# Reshaping a minibinder for a MoaD/ThiS family protein

The target is a MoaD/ThiS family protein from Tissierellia.

Target sequence: MIKTKVRFASYLQEITGAWEEAWQISDGSNIYELIDKLIACYGKKLEDAIYGEDGEQRPGLRILLNGRDIRFLDDEKLVLSNGDIVLILPVLAGG

Starting binder sequence: SAEREAFERRFNELSRRFREAARRGDAKAASRLLFDLTVLREQYVARNPEDYGLFQDELDRLWEILRRLRAAQ

Predicted starting complex, target first:
């Protein structure tokens, strides 16, 4: 088991009740497996905050691994390590 | 711009506080400040995509400092 921390910003804290939580996950798990566990825990409210109706991550929703947006990480970098910090953050795009 | 100047001022203030917390070994305060810095930057670049790289190198350095600080605890 590896230990990670998951942080929730903005209105996501209303869904989770916390800005940070400790999460244990199996060795070799990637960030999407962690997100699946979060959704299993918090239900459709979190799922709808992260994913659109097409099943794709919402454009205004960032997922950062140790400060880096996962959209720009190579797949091997998405495998979680002990002590990793994951941030889930809705953003307000400018005009 | 006024928005960019305000962002830079706030980012530099929080970065200074992060470095002070790290110097004294306060991993909890440093970690919270890095959360605030990350949120601040992500919100700014979402509104100002032309500035996407602004302070990214600095933020990367602060993440490495935090990683080392936590490993020493």
């Amino acid at each position: 088991m590896i230990k990670t921390k998951v942080r929730f910003a903005s209105y996501l804290q209303e869904i989770t009740g916390a800005w940070e939580e400790a999460w244990q996950i199996s060795d070799g798990s990637n960030i999407y497996e962690l997100i699946d566990k979060l959704i299993a825990c918090y239900g459709k409210k979190l799922e709808d905050a992260i994913y659109g109706e097409d099943g794709e991550q919402r454009p205004g929703l960032r997922i950062l691994l140790n400060g880096r947006d996962i959209r720009f990480l190579d797949d091997e970098k998405l495998v979680l390590s002990n002590g990793d910090i994951v941030l889930i953050l809705p953003v307000l795009a400018g005009g | 711009s006024a928005e960019r100047e305000a962002f830079e001022r706030r980012f530099n203030e929080l970065s200074r506080r992060f470095r002070e917390a790290a110097r004294r070994g306060d991993a909890k305060a440093a970690s919270r400040l890095l959360f605030d810095l990350t949120v601040l930057r992500e919100q700014y670049v979402a509104r100002n995509p032309e500035d996407y790289g602004l302070f990214q190198d600095e933020l990367d350095r602060l993440w490495e400092i935090l990683r080392r600080l936590r490993a020493a605890q």

All structures and outcomes here are computed predictions, not laboratory measurements.

## Helix 2 and its neighbors

The first design changes the binder's R to L at position 32, Q to I at 43 and A to L at 46, all in helix 2. It ranks far lower than the start, which remains the running best. Originally, binder R32 rests against target W19, while binder Q43 and A46 touch target V91. Q43 also hydrogen-bonds to the target backbone at P90 and L92, which isoleucine's side chain cannot do. The model cannot place the variant reliably, so its contacts are unknown.

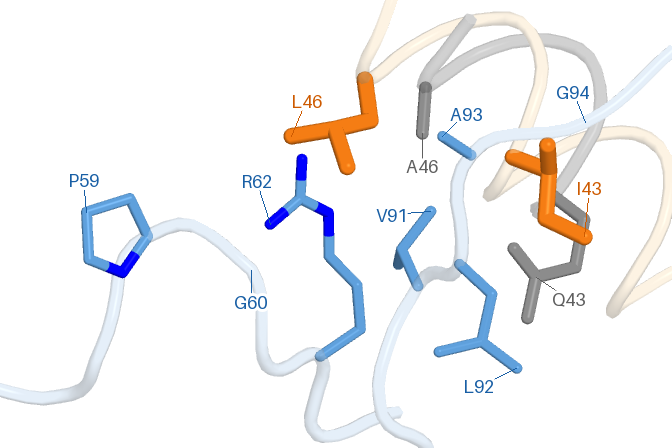
A to L at position 46 and Q to I at 43 near target V91 and L92, with old side chains gray, new ones orange and target residues blue. Only one of the repeated predictions is pictured each time, with dashes for its possible hydrogen bonds; the discussion ignores those that don't recur across predictions.

Changing S to R at position 31, F to V at 35 and A to E at 46 is strongly disfavored by the calculation. Binder S31 hydrogen-bonds to target R7, and binder F35 nestles among target R7, A9, W19 and L87. No dependable complex emerges; repulsion between arginines and loss of the ring are both plausible causes.

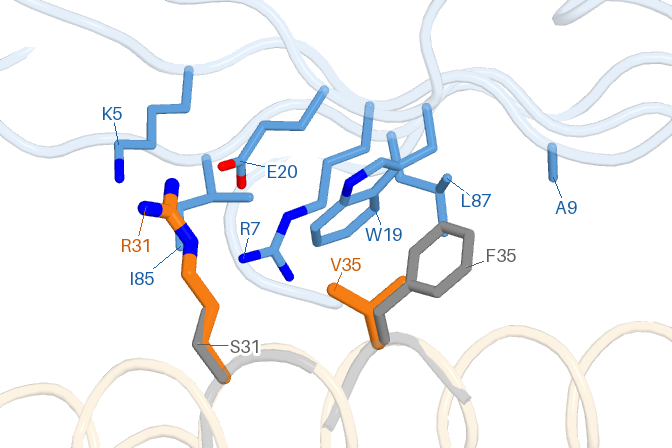
F to V at position 35 and S to R at 31, overlaid on the earlier pose near target R7 and W19.

With F to R at position 35, E to Q at 42 and W to Y at 63, the design is much less likely to bind, by the model. Binder E42 forms a salt bridge with target R62, which neutral glutamine cannot reproduce. Binder W63, in helix 3, lies against target N66, G67 and I85. The new placement is uncertain, and no substitution can be singled out.

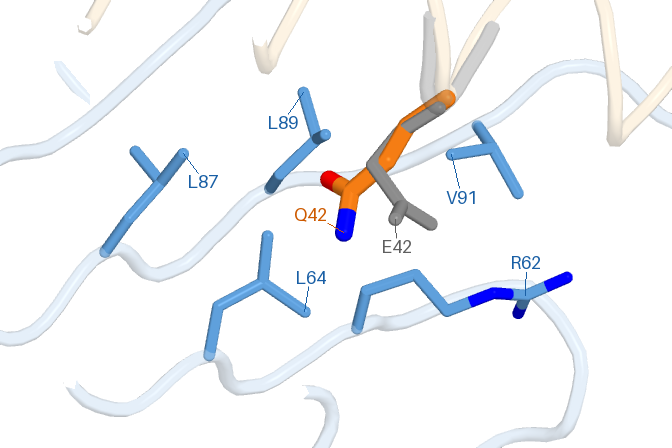
E to Q at position 42, overlaid on the earlier pose near target R62 and L64.

The next design combines Q to I at position 43, Q to H at 56 and D to E at 60, and ranks far lower. In helix 3, binder Q56 grazes target G67, and binder D60 pairs with target R68. Glutamate keeps the charge but lengthens the reach, while isoleucine again removes an amide. Either could matter, but there is no trustworthy pose to check.

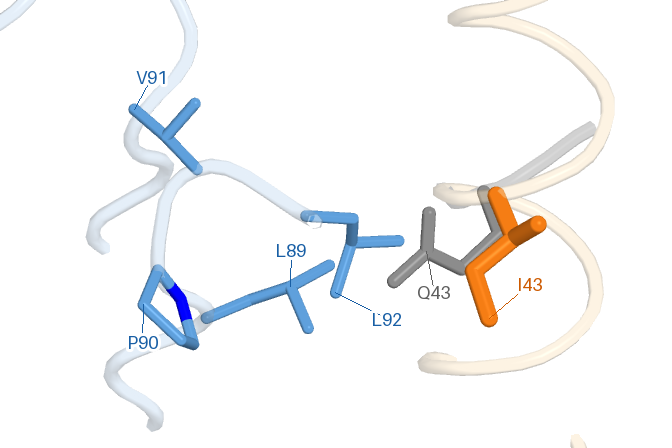
Q to I at position 43, beside target P90, V91 and L92.

Substituting V to T at position 39, E to K at 42 and R to W at 47 is predicted to be highly deleterious. Binder V39 sits against target L89, and binder R47 brushes target L92 and G94. The variant finds no convincing placement, perhaps because lysine brings a positive charge toward target R62.

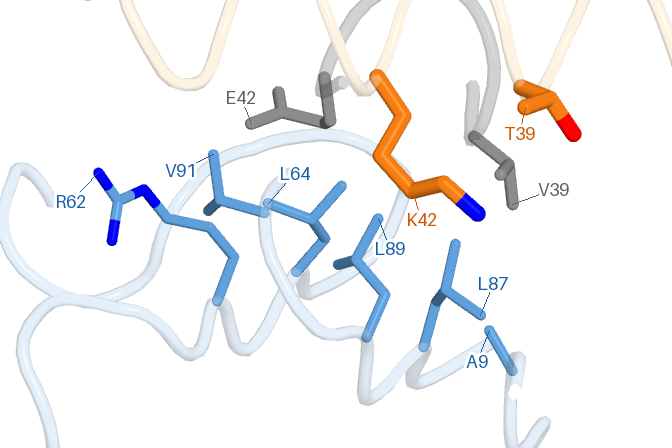
E to K at position 42 and V to T at 39, near target R62 and L89.

## Across the target's strands

On its own, W to A at position 63 ranks lower. Alanine keeps none of the tryptophan's contacts with target N66, G67 and I85, suggesting that this surface needs a larger side chain. Elsewhere, binder F35 gains contact with target F8, but backbone hydrogen bonds vanish between binder S31 and target R7 and between binder R70 and target G83.

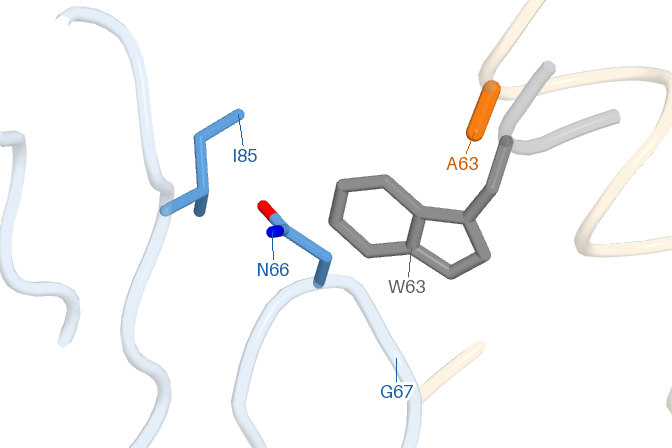
W to A at position 63, beside target N66, G67 and I85.

A design with only E to A at position 42 is disfavored by the calculation. Besides bridging to target R62, glutamate leans on target L64 and L89, whereas alanine merely skims target L89 and V91. Those interactions appear to outweigh any repulsion from the target's nearby D69.

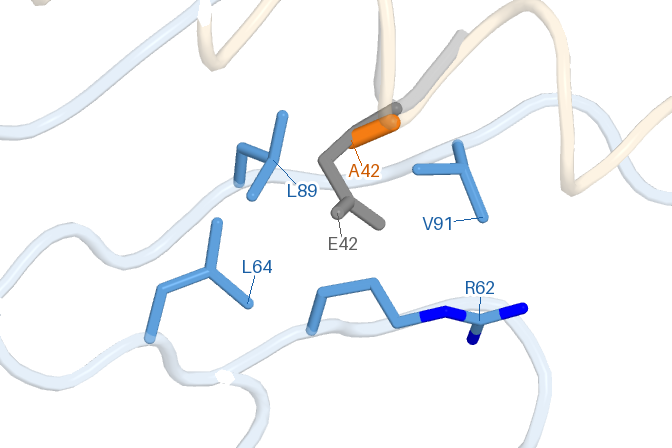
E to A at position 42, near target R62, L64 and L89.

Together, R to L at position 32, F to M at 35 and E to K at 42 rank far lower. Two binder side chains touching target W19 change, and the charge facing target R62 reverses. The complex is too uncertain to show what replaces those contacts.

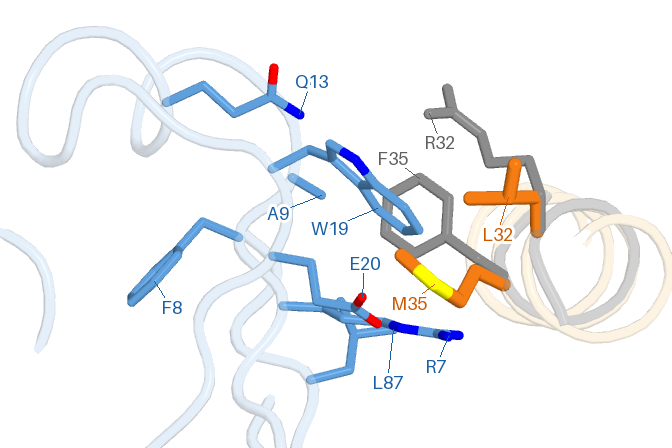
F to M at position 35 and R to L at 32, overlaid on the earlier pose near target W19.

## The binder's loop and flanking helices

Changing V to A at position 39, Y to F at 52 and L to P at 66 is predicted to be strongly deleterious. Alanine hardly reaches target L89. Faint contacts also disappear between binder loop position 52 and target F72, and between binder position 66 and target I85. Proline may additionally distort helix 3, since it cannot donate a backbone hydrogen bond.

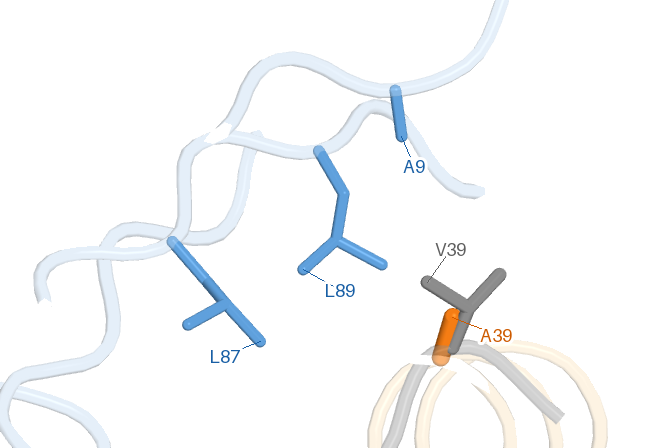
V to A at position 39, near target L87 and L89.

On its own, Y to E at position 52 is predicted to be beneficial, and this design becomes the running best. Tyrosine only grazes target F72 and glutamate makes no lasting target contact, so the contacts do not explain the gain.

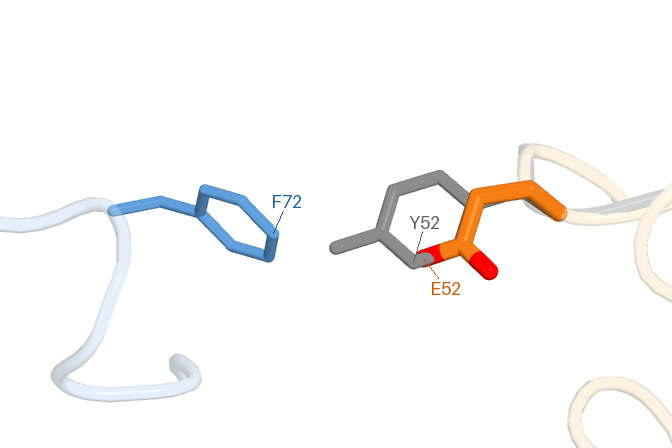
Y to E at position 52, with target F72.

With binder E52 carried forward, E to A at position 42 again ranks lower. The salt bridge to target R62 gives way to glancing contacts with target L64, L89 and V91. Relative to the running best, binder Q43 gains contact with target V91 and a hydrogen bond to the target's L92 backbone, apparently too little to compensate.

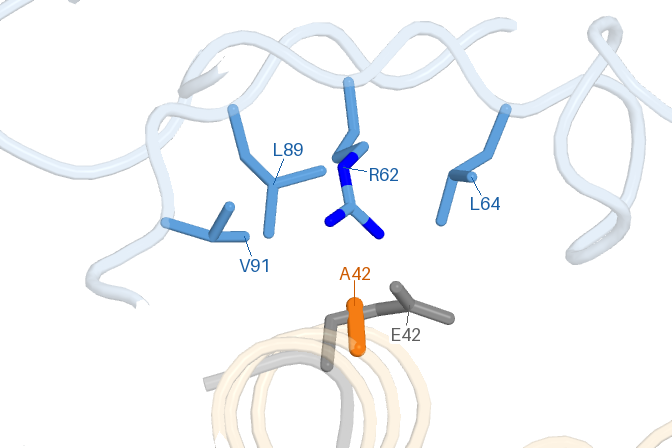
E to A at position 42, beside target R62, L89 and V91.

The combination of F to E at position 35, T to Y at 38 and W to R at 63 is heavily disfavored by the calculation. Binder F35 and T38 both touch target L87, and binder W63 covers target I85. Charged replacements probably suit these nonpolar residues poorly, and tyrosine may crowd them, though no reliable pose confirms this.

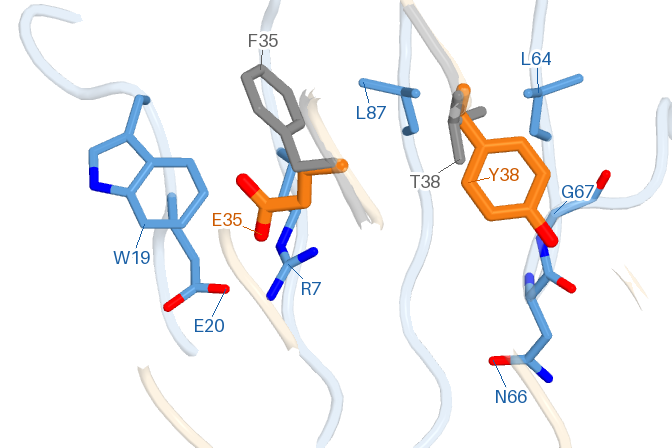
F to E at position 35 and T to Y at 38, overlaid on the earlier pose near target W19 and L87.

## The edges of the interface

Exchanging R to H at position 47 is predicted to be neutral and is not kept. Arginine touches G94 in the target's tail, while histidine touches target L92, seemingly an even trade.

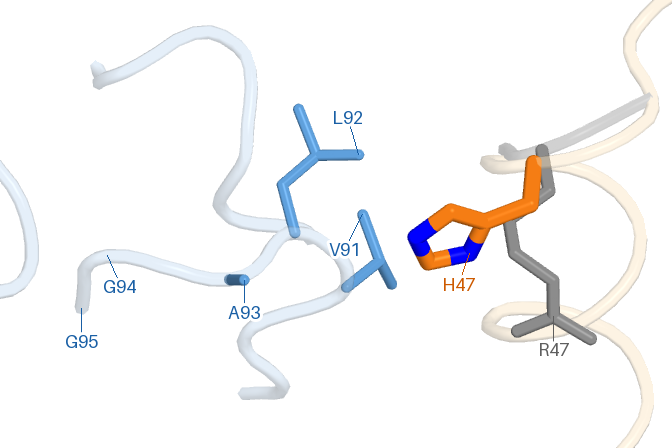
R to H at position 47, beside target L92 and G94.

Near the end of helix 3, R to N at position 70 makes binding less likely, by the model. Arginine hydrogen-bonds to the backbone of target G83 and lies along target I85. Asparagine holds neither contact, probably because it is too short.

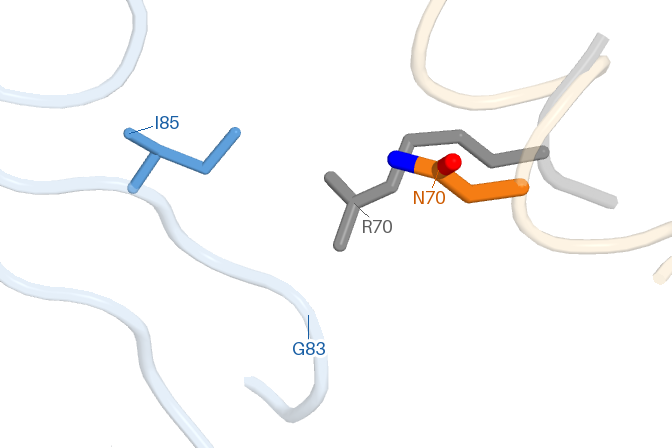
R to N at position 70, with target G83 and I85.

## The binding faces of helices 2 and 3

Substituting E to V at position 42 is predicted to be deleterious. Valine still touches target L89 but loses target L64 and R62, although binder Q43 gains a hydrogen bond to the target's P90 backbone. As with alanine, nonpolar contact seems unable to replace glutamate's reach and charge.

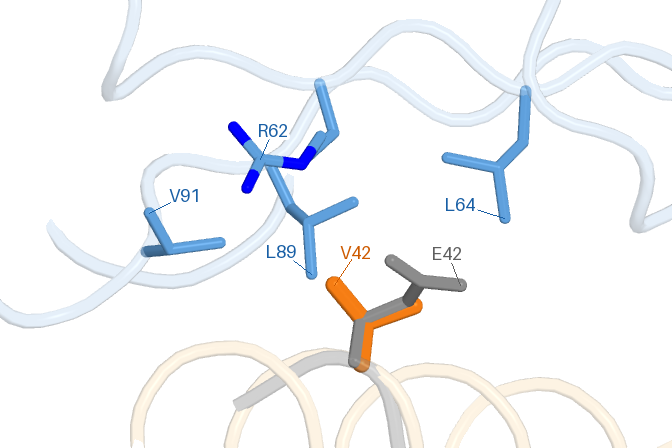
E to V at position 42, near target R62, L64 and L89.

The next design combines A to P at position 2, F to L at 55 and W to Y at 63. It ranks far higher and becomes the running best, with all three carried forward. Binder positions 2, in helix 1, and 55, in the loop, have no persistent target contact before or after. Tyrosine covers target N66, G67 and I85, as tryptophan does.

The contacts change elsewhere. Binder E52 now meets target F72, and binder Q56 hydrogen-bonds to the target's G67 backbone and rests on target R68, while binder R70 loses its bond to target G83. The loop and helix 3 may settle more snugly, but no single substitution can take the credit.

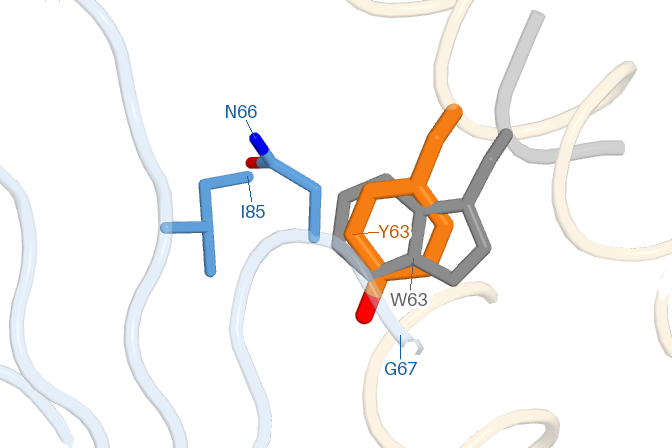
W to Y at position 63, beside target N66, G67 and I85.

By itself, F to R at position 35 is strongly disfavored by the calculation. Arginine still touches target R7, W19 and L87 and adds a hydrogen bond to the target's F8 backbone. However, contact with target A9 disappears, as does binder S31's backbone hydrogen bond to target R7. The new bond probably cannot repay the cost of placing a positive charge on a largely nonpolar patch beside another arginine.

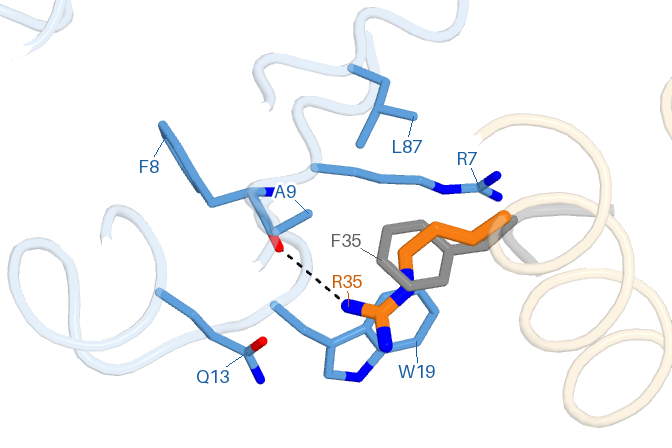
F to R at position 35, among target R7, F8, A9 and W19.

With V to I at position 39, E to F at 52 and Q to K at 56, the design ranks far lower. Isoleucine preserves contact with target L89, but phenylalanine loses contact with target F72. Lysine gives up the hydrogen bond to target G67 and sits near target R68, so repulsion may contribute.

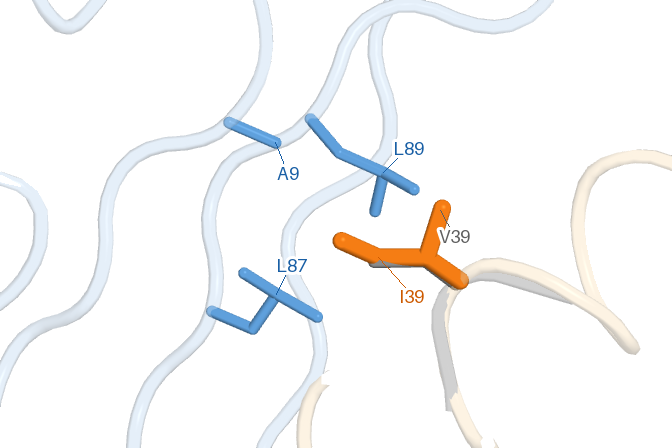
V to I at position 39, near target L87 and L89.

Changing F to Y at position 35, E to D at 42 and Q to R at 43 makes binding far less likely, by the model. The variant has no dependable pose. An added hydroxyl near target W19, a shorter reach toward target R62 and loss of the amide that bonds to target P90 and L92 could each contribute.

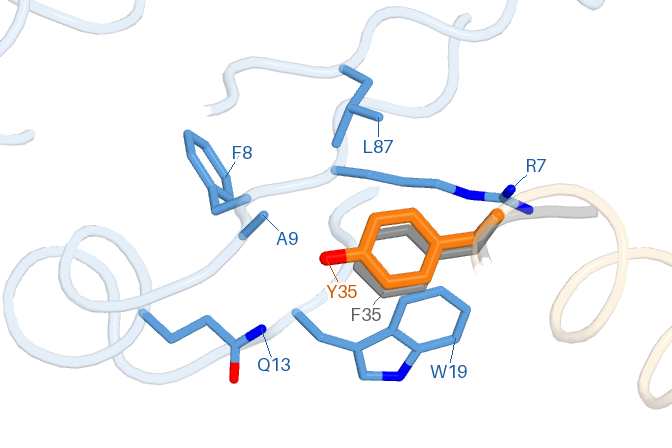
F to Y at position 35, overlaid on the earlier pose near target R7, A9 and W19.

## The whole interface

The best design overall carries A to P at position 2, Y to E at 52, F to L at 55 and W to Y at 63. It ranks far higher than the start, and its interface is predicted with confidence.

Final binder sequence: SPEREAFERRFNELSRRFREAARRGDAKAASRLLFDLTVLREQYVARNPEDEGLLQDELDRLYEILRRLRAAQ

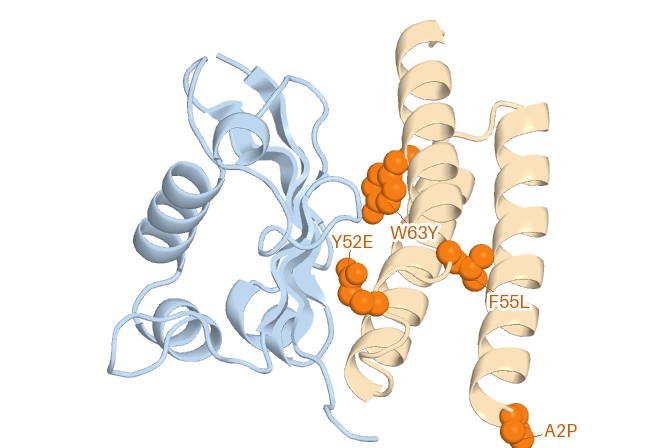
The final complex, with the target pale blue, the binder pale orange and side chains that differ from the start as orange spheres.

The predictions favor a binder with phenylalanine at position 35 against target R7, A9, W19 and L87, and glutamate at 42 reaching target R62. They also favor an aromatic ring at binder position 63, tyrosine in the best design, over target N66, G67 and I85. In the binder, glutamate is preferred to tyrosine at 52, and arginine to asparagine at 70, although that arginine's original contacts do not persist.

Other positions are tested only in combination, so their roles are less certain. The best design keeps hydrogen-bonding S31, Q43 and Q56, a nonpolar V39 against target L89, and an acidic D60 opposite target R68. The calculations argue against arginine at binder position 35, small nonpolar residues at 42 and alanine at 63. More tentatively, they discourage lysines facing the target's arginines and proline within helix 3.